An asparagine wedged between a strand and a helix is the landmark of this site on a PqqD family protein from Pseudonocardia. Histidines lie on either side of it, and an acidic loop sits nearby. The binder is an antibody Fv. All structures and binding effects described here come from computation, not from measurement.

Target: MLSVQPKIVEGLDLNELDDGMVVFSESTDTVHHLNHTAAVVLQFCDGTHDADAIAGFVAAAFGLADPPVGATKDCLEALNRQGLVS

Starting design: VH: QVHLVQSGSELKKPGASVKVSCKASGYSYTDSSIKWVRQAPGQGLEWMGWIYTKTEKPAYAQGFTGRFVFSLDTSVDTAFLEISSLKTEDTGIYYCATRLRRRRRRPQRSGNFFHVWGRGTLVTVSS VL: QSVLTQPPSASGTPGQSVNISCSGSSSNMVLIEIYWYQQLPGTAPKLLIYRNDKRASGVPDRFSGSKSDTSASLAISGLRSEDEADYYCATEGIIEDPGLFGGGTKLTVL

Backbone model:
């Protein structure tokens, strides 16, 4: 279940790339390739920000006029389904 | 310059197996994703999945989780696709592709992101 | 390809401009990064556009990409006969791991 303040699951091997991130999860024995936007969302998941705050940070990082709240929540849910945030 | 050299075309009968190779030239597979793409005759492109060279762990798209195996031999910078129990619908061109990474701190070479594709390996499965 | 929809064909005359659309499900497109590939007859695909609007190395500036909340577009200005090819949009990353291609658009230059 996704927390109100999402946090990166412990024990992930995060490998930053120019075009995103490769995440290895030893617990599920799976590898995920995150695009640049998803990598940015993941990096704000430190357990201290709710989805609205994260959307605000995304807007600032990408120069968006409005926080992409719906899209950010969808991204967080996808990350949660893959076992990357809780 | 980096390019991917794929093995030659294959003619097989149903039920056989095939192993397609993809060798990096001018680049070492140390921390890369090697992706595999299928294109059936007259059809579009399909991602089959990929393998991460650092962990050698594959990920497969839906529909490719059975008879298809990605593997690596990092000592010769070669990725492999093996297809077992070949069916006539496996006929197509199989491409490998990878992304370039910065391997060093060289700002003047920064900014270019591109995929490198092999020329493809035609696999024909016919009775 | 039910997730990324492209028109099956497009056409134009030399010197004109053409746009090829790529539509996904609704608001998810806001954070989805779109790639565009060109496939000339009998050849491997070639990357044209990455991360929505950035041209790959060696791609002429008459090719440009754009993306809105709900769709992406490849624009080709100054159309030339050598632009006759199949064009694919694609996503890569978490939502569609390991990624997804659109169905492709066959561009004819008349």
């Amino acid at each position: 279940m996704l927390s109100v303040q999402p946090k990166i699951v412990e024990g992930l091997d995060l490998n930053e790339l120019d075009d995103g991130m490769v995440v290895f999860s030893e617990s599920t024995d799976t590898v995920h390739h995150l695009n640049h936007t998803a990598a940015v969302v993941l990096q704000f998941c430190d357990g201290t920000h709710d989805a609205d705050a994260i959307a605000g940070f995304v807007a600032a990082a990408f120069g968006l006029a409005d926080p992409p709240v719906g899209a950010t929540k969808d991204c967080l849910e996808a990350l949660n389904r893959q076992g990357l945030v809780s | 310059q980096v390019h991917l050299v794929q093995s030659g075309s294959e003619l097989k009968k149903p039920g056989a197996s095939v192993k397609v190779s993809c060798k990096a030239s001018g680049y070492s597979y140390t921390d890369s994703s090697i992706k595999w793409v299928r294109q059936a005759p007259g059809q579009g492109l399909e991602w089959m999945g990929w393998i991460y060279t650092k962990t050698e762990k594959p990920a497969y798209a839906q529909g490719f989780t059975g008879r298809f195996v990605f593997s690596l031999d990092t000592s010769v910078d070669t990725a492999f696709l093996e297809i077992s129990s070949l069916k006539t619908e496996d006929t197509g061109i199989y491409y490998c592709a990878t992304r370039l990474r910065r391997r060093r701190r060289r700002p003047q070479r920064s900014g270019n992101f591109f995929h490198v594709w092999g020329r493809g390996t035609l696999v024909t499965v016919s009775s | 390809q039910s997730v990324l929809t492209q028109p099956p064909s497009a056409s134009g005359t030399p010197g004109q401009s053409v746009n090829i659309s790529c539509s996904g499900s609704s608001s998810n497109m806001v954070l989805i990064e779109i790639y565009w590939y060109q496939q000339l007859p009998g050849t491997a695909p070639k990357l044209l556009i990455y991360r929505n609007d950035k041209r790959a190395s060696g791609v002429p500036d008459r090719f440009s990409g754009s993306k809105s909340d709900t769709s992406a577009s490849l624009a080709i200005s100054g159309l030339r006969s050598e632009d006759e090819a199949d064009y694919y949009c694609a996503t890569e990353g978490i939502i569609e791991d390991p990624g997804l291609f659109g169905g492709g658009t066959k561009l004819t230059v008349l």

Binder residues carry VH or VL, and all others belong to the target. Numbering runs sequentially along each chain and follows no antibody scheme. At the start, CDR-H2 lies across the target's strands, CDR-H3 pairs arginines with Asp18 and Asp19 of the acidic loop, and CDR-L1 meets Asn35 and the helical residues His36, Thr37 and Ala71. Each variant makes one replacement in the incumbent, the best design so far.

Serine in place of VH Asp31 is predicted to be about neutral for binding. This CDR-H1 position is peripheral: the aspartate only grazes Asn15, and the serine only grazes Leu17. Elsewhere, VH Arg99 loses its hydrogen bond to His33 and VH Arg102 lets go of Asp18, with no evident net cost. The starting design remains the incumbent.

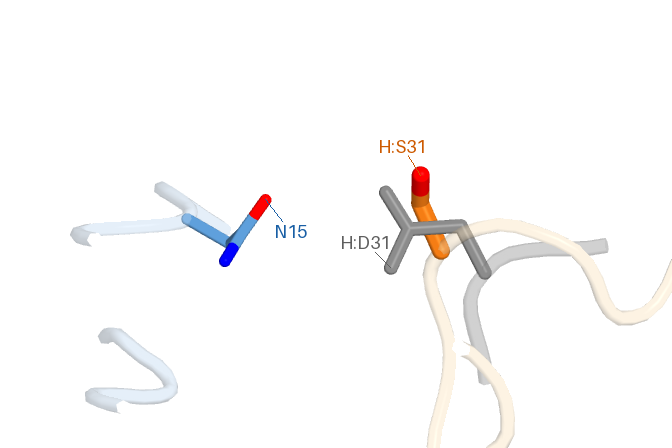
Serine (orange) in place of VH Asp31 (gray), with the target's Asn15 in blue. Throughout, dashed lines are the polar contacts of just the one model drawn; only those that persist from model to model count as bonds in the text.

Relative to the incumbent, leucine in place of VL Ile94 gives a roughly equivalent binder in the model. The isoleucine, in CDR-L3, brushes His33, Leu34 and Ala38. The leucine forms a backbone-to-backbone hydrogen bond with Asn35 and settles against Thr37, Ala38 and Cys75, while VL Glu96 gains a hydrogen bond to Gln82. Losses in CDR-H3 may offset this, as VH Arg101 leaves Leu17 and VH Arg102 drops its salt bridge to Asp18. The replacement is not kept.

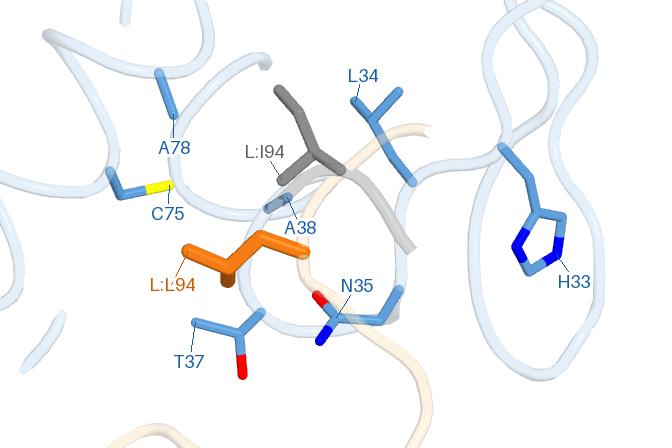
Leucine in place of VL Ile94, with target residues including His33, Asn35, Thr37, Ala38 and Cys75.

Lysine in place of VL Leu31 is flagged for a possible loss of predicted affinity. The leucine, in CDR-L1, rests against Thr37 and Ala71 on the target's helices. The variant cannot be placed reliably on the target, so the lysine's contacts are unknown. A charge plausibly suits this largely nonpolar patch poorly, and the leucine stays.

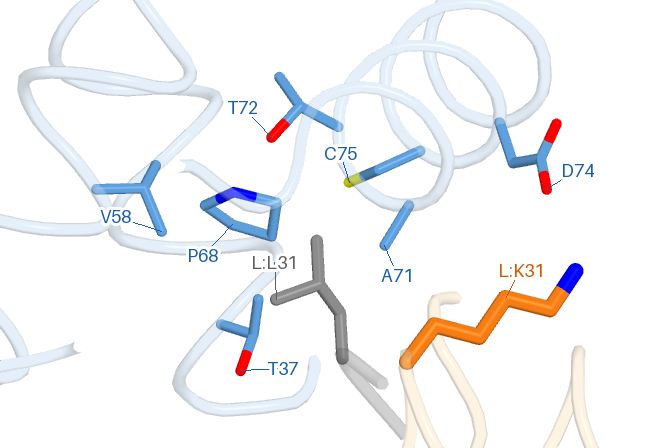
Lysine in place of VL Leu31, with target residues including Thr37, Val58, Pro68 and Ala71.

Aspartate in place of VL Ser27 makes little difference to computed binding. Neither residue holds a lasting contact with the target from this part of CDR-L1, so the added charge presumably has nothing to act on. The incumbent is unchanged.

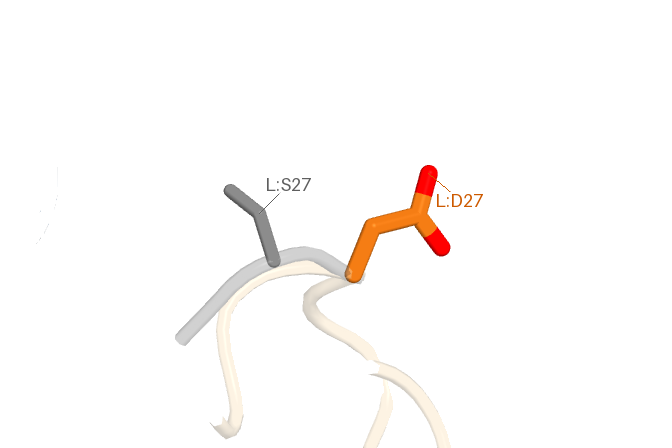
Aspartate in place of VL Ser27, with the old binder laid onto the new pose and no target residue close enough to draw.

Compared with the incumbent, aspartate in place of VL Glu96 makes the Fv a better predicted binder. The glutamate has no settled partner. The aspartate lies against His32 and hydrogen bonds to it, and it engages the backbone of His33 through both its own backbone and its side chain. Being one methylene shorter probably lets the carboxylate find partners while the CDR-L3 main chain pairs with the target's strand.

Nearby contacts shift as well. VH Thr55 gains Val31, VH Trp50 loses Val22 and His32, and VH Arg99 loses its hydrogen bond to His33. This variant becomes the incumbent.

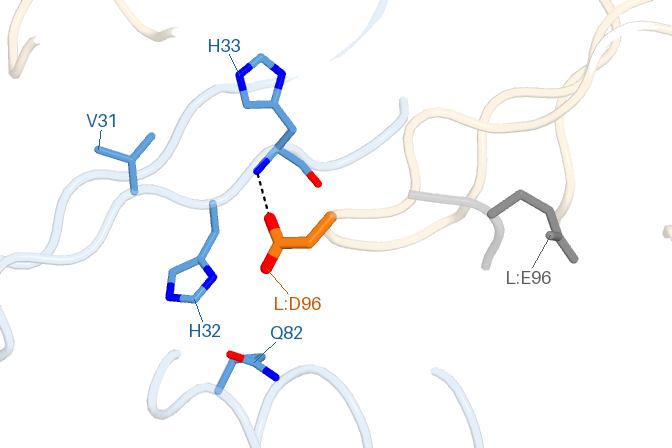
Aspartate in place of VL Glu96, with the old binder laid onto the new pose beside the target's Val31, His32, His33 and Gln82.

For proline in place of VL Gly93, the prediction flags a possible drop in affinity. Both residues make a backbone hydrogen bond from CDR-L3 to Asn35, so the contacts do not explain the result. Proline's ring restricts the backbone and adds bulk, either of which could disturb a loop shaped around glycine. The glycine is retained.

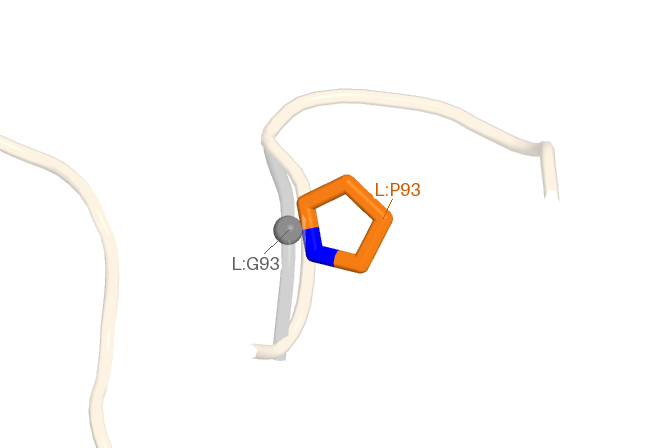
Proline in place of VL Gly93, with no target residue near enough to be drawn.

Arginine in place of VH Gln108 is expected to leave binding about where it is. The glutamine, in CDR-H3, skims Asp18. The arginine finds no stable contact despite its complementary charge, although VH Arg102 now leans on Asp18. Simply adding positive charge near the acidic loop does not appear to be enough, and the variant is set aside.

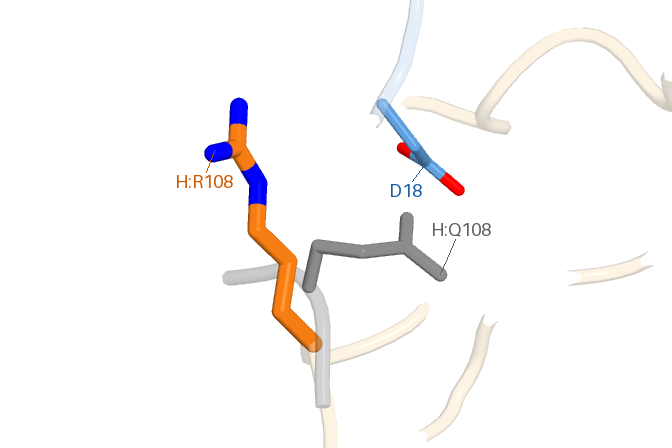
Arginine in place of VH Gln108, with the target's Asp18.

Against the incumbent, which now carries VL Asp96, leucine in place of VL Ile94 gives a far better predicted binder. In this background the isoleucine already has the backbone hydrogen bond with Asn35 and touches Ala38 and Cys75. Leucine keeps all of these and adds Thr37. CDR-L1 also gains nonpolar contact, with VL Leu31 reaching Val58 and Phe62 and VL Glu33 lying against Phe62. Hydrogen bonds from VH Tyr52 to Asn15 and from VL Glu33 to Thr37 are lost.

Leucine branches one carbon farther from the backbone than isoleucine, which may let both VL loops seat better on the helices. Since the same replacement is about neutral in the starting design, its benefit seems to depend on VL Asp96, perhaps because that residue anchors the loop. The variant carrying both becomes the incumbent.

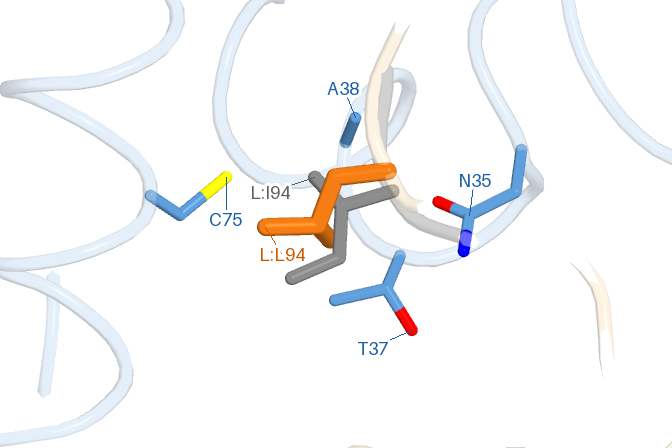
Leucine in place of VL Ile94, with the target's Asn35, Thr37, Ala38 and Cys75.

Arginine in place of VL Glu92 draws a flag for a possible loss of modelled affinity. The glutamate, in CDR-L3, sits close to the like charge of Asp19 and makes a backbone hydrogen bond to Asn35. Arginine keeps that bond, rests on Asn35, forms a salt bridge with Asp19 and hydrogen bonds to the backbones of Asp19 and Leu34. VH Ser33 also gains a hydrogen bond to His33.

The cost may lie in CDR-L1. VL Leu31 comes off Val58 and Phe62, and VL Glu33 trades its bond to the His36 side chain for contacts with Asn35 and the His36 backbone. The new polar contacts apparently do not repay the lost packing, and the incumbent stands.

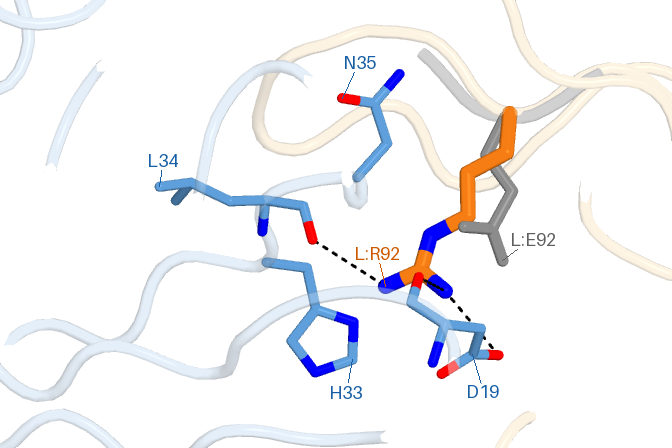
Arginine in place of VL Glu92, with the target's Asp19, His33, Leu34 and Asn35.

Glutamate in place of VL Gly93 is predicted to hurt binding severely. The backbone hydrogen bond to Asn35 survives, but VL Ile95 loses its contact with Leu34. VH Trp50 picks up Val31 and VH Arg99 regains its bond to His33, without rescuing the variant. A large, charged side chain probably distorts this stretch of CDR-L3, and the replacement is dropped.

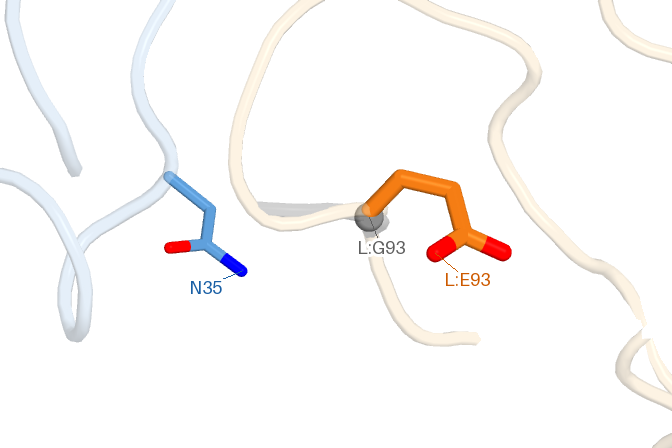
Glutamate in place of VL Gly93, with the target's Asn35.

Relative to the incumbent, tyrosine in place of VH Arg101 yields a binder of similar computed strength. The arginine, in CDR-H3, lies against Leu17, and the tyrosine covers both Leu17 and Asn15. VL Tyr50 gains contact with Asp18, and VL Arg51 bonds to that residue's backbone. The position seems to supply packing surface more than charge, which either side chain can do. The arginine stays.

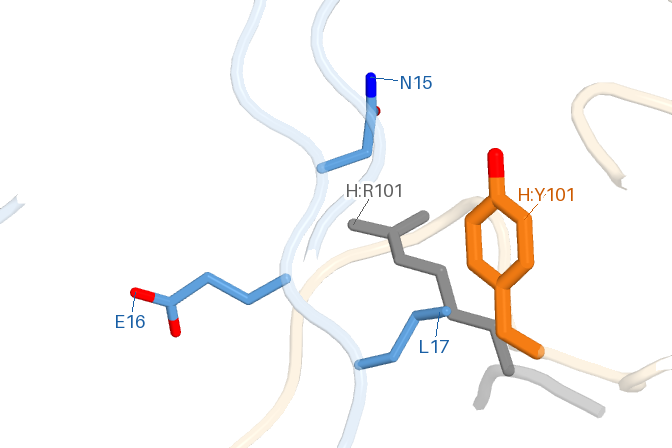
Tyrosine in place of VH Arg101, with the target's Asn15, Glu16 and Leu17.

The flag on valine in place of VL Leu94 is for a possible large loss of predicted affinity. Valine preserves the backbone pairing with Asn35 but gives up the packing against Thr37, Ala38 and Cys75. VL Leu31 also withdraws from Val58 and Phe62, and VL Glu33 loses its bond to the His36 side chain, as CDR-L1 takes up contacts with Asn35 and the His36 backbone. Valine is probably too short to fill the space between the helices, so being hydrophobic is not sufficient here. Leucine is retained.

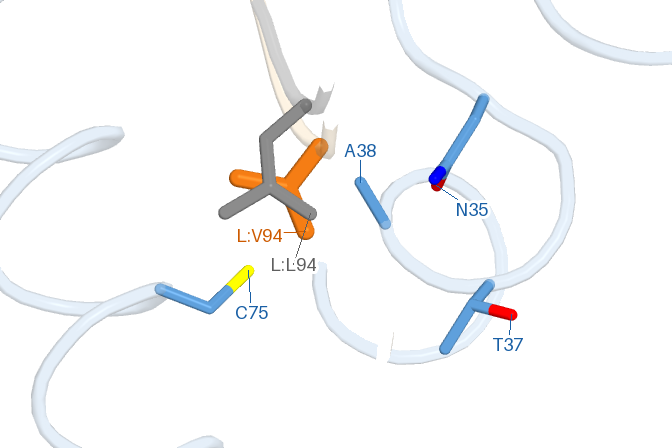
Valine in place of VL Leu94, with the target's Asn35, Thr37, Ala38 and Cys75.

Leucine in place of VH Pro107 is essentially neutral for modelled binding. Neither side chain stays in touch with the target from this part of CDR-H3. Hydrogen bonds appear from VH Ser33 to His33 and from VL Arg51 to the Asp18 backbone, but they bring no clear advantage, and the replacement is not carried forward.

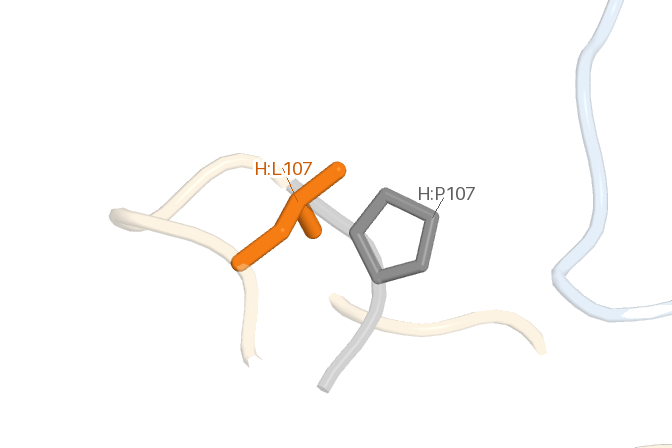
Leucine in place of VH Pro107, with the old binder overlaid on the new pose and no target residue close enough to show.

Set against the incumbent, alanine in place of VL Gly93 makes a poorer predicted binder. The backbone bond to Asn35 again persists, while VL Ile95 loses Leu34 and VH Thr55 loses Val31. Proline, glutamate and even a lone methyl group all fare worse than glycine, which suggests that the loop needs glycine's backbone freedom or its lack of bulk. The incumbent holds.

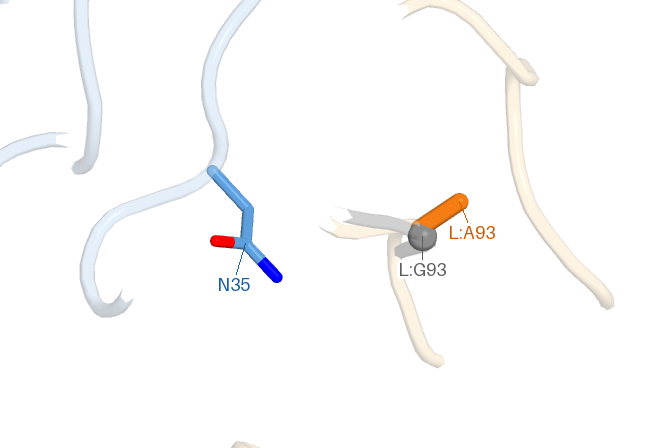
Alanine in place of VL Gly93, with the target's Asn35.

Valine in place of VH Pro107 is flagged as possibly having no effect on predicted affinity. Like proline and leucine at this position, valine makes no persistent contact with the target, which fits a tolerant spot outside the interface. The proline stays.

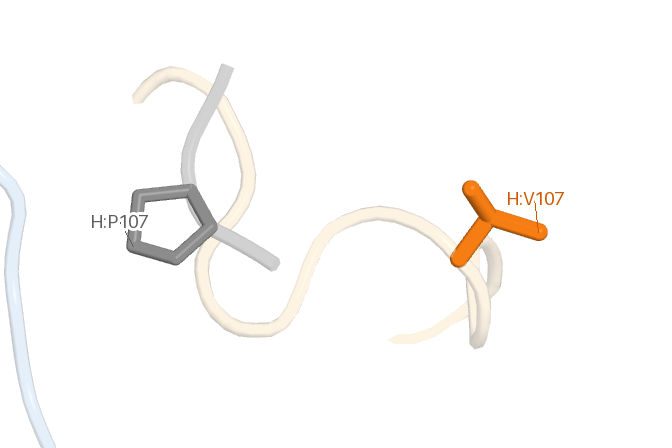
Valine in place of VH Pro107, with the old binder laid onto the new pose and no target residue within drawing range.

The best design overall carries aspartate in place of VL Glu96 and leucine in place of VL Ile94. It is predicted to bind far better than the starting design, and its interface is modelled with confidence.

Final design: VH: QVHLVQSGSELKKPGASVKVSCKASGYSYTDSSIKWVRQAPGQGLEWMGWIYTKTEKPAYAQGFTGRFVFSLDTSVDTAFLEISSLKTEDTGIYYCATRLRRRRRRPQRSGNFFHVWGRGTLVTVSS VL: QSVLTQPPSASGTPGQSVNISCSGSSSNMVLIEIYWYQQLPGTAPKLLIYRNDKRASGVPDRFSGSKSDTSASLAISGLRSEDEADYYCATEGLIDDPGLFGGGTKLTVL

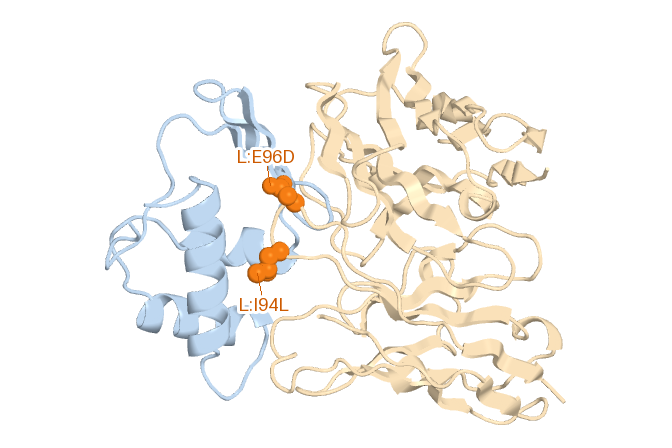
The whole final complex, with the target in pale blue, the binder in pale orange and the side chains that differ from the start as orange spheres.

Against this target, the predictions favor a CDR-L3 that follows the strand from His32 to Asn35 and packs into the adjoining helices. That means a short carboxylate at VL 96 for His32 and the His33 backbone, leucine at VL 94 for Thr37, Ala38 and Cys75, and glycine at VL 93. Nonpolar side chains extend the patch, with VL Ile95 on Leu34, Ala78 and Leu79, and VL Leu31 on Thr37, Val58, Phe62, Pro68 and Ala71.

Other modelled contacts are untested by replacement. The aromatic VH Trp50 and VH Tyr52 cover the strands, VH Arg99 and VL Arg51 form salt bridges with Asp19, and VH Lys54 and VH Lys57 pair with Asp13 and Asp29, respectively.

The predictions argue against a side chain at VL 93, the shorter valine at VL 94, lysine at VL 31 and arginine at VL 92, whose attractive salt bridge comes with lost packing at Val58 and Phe62. The replacements tried at VH 31, 101, 107 and 108 and at VL 27 change little. The computed gains come from small adjustments of side-chain length and branching where CDR-L3 meets the target.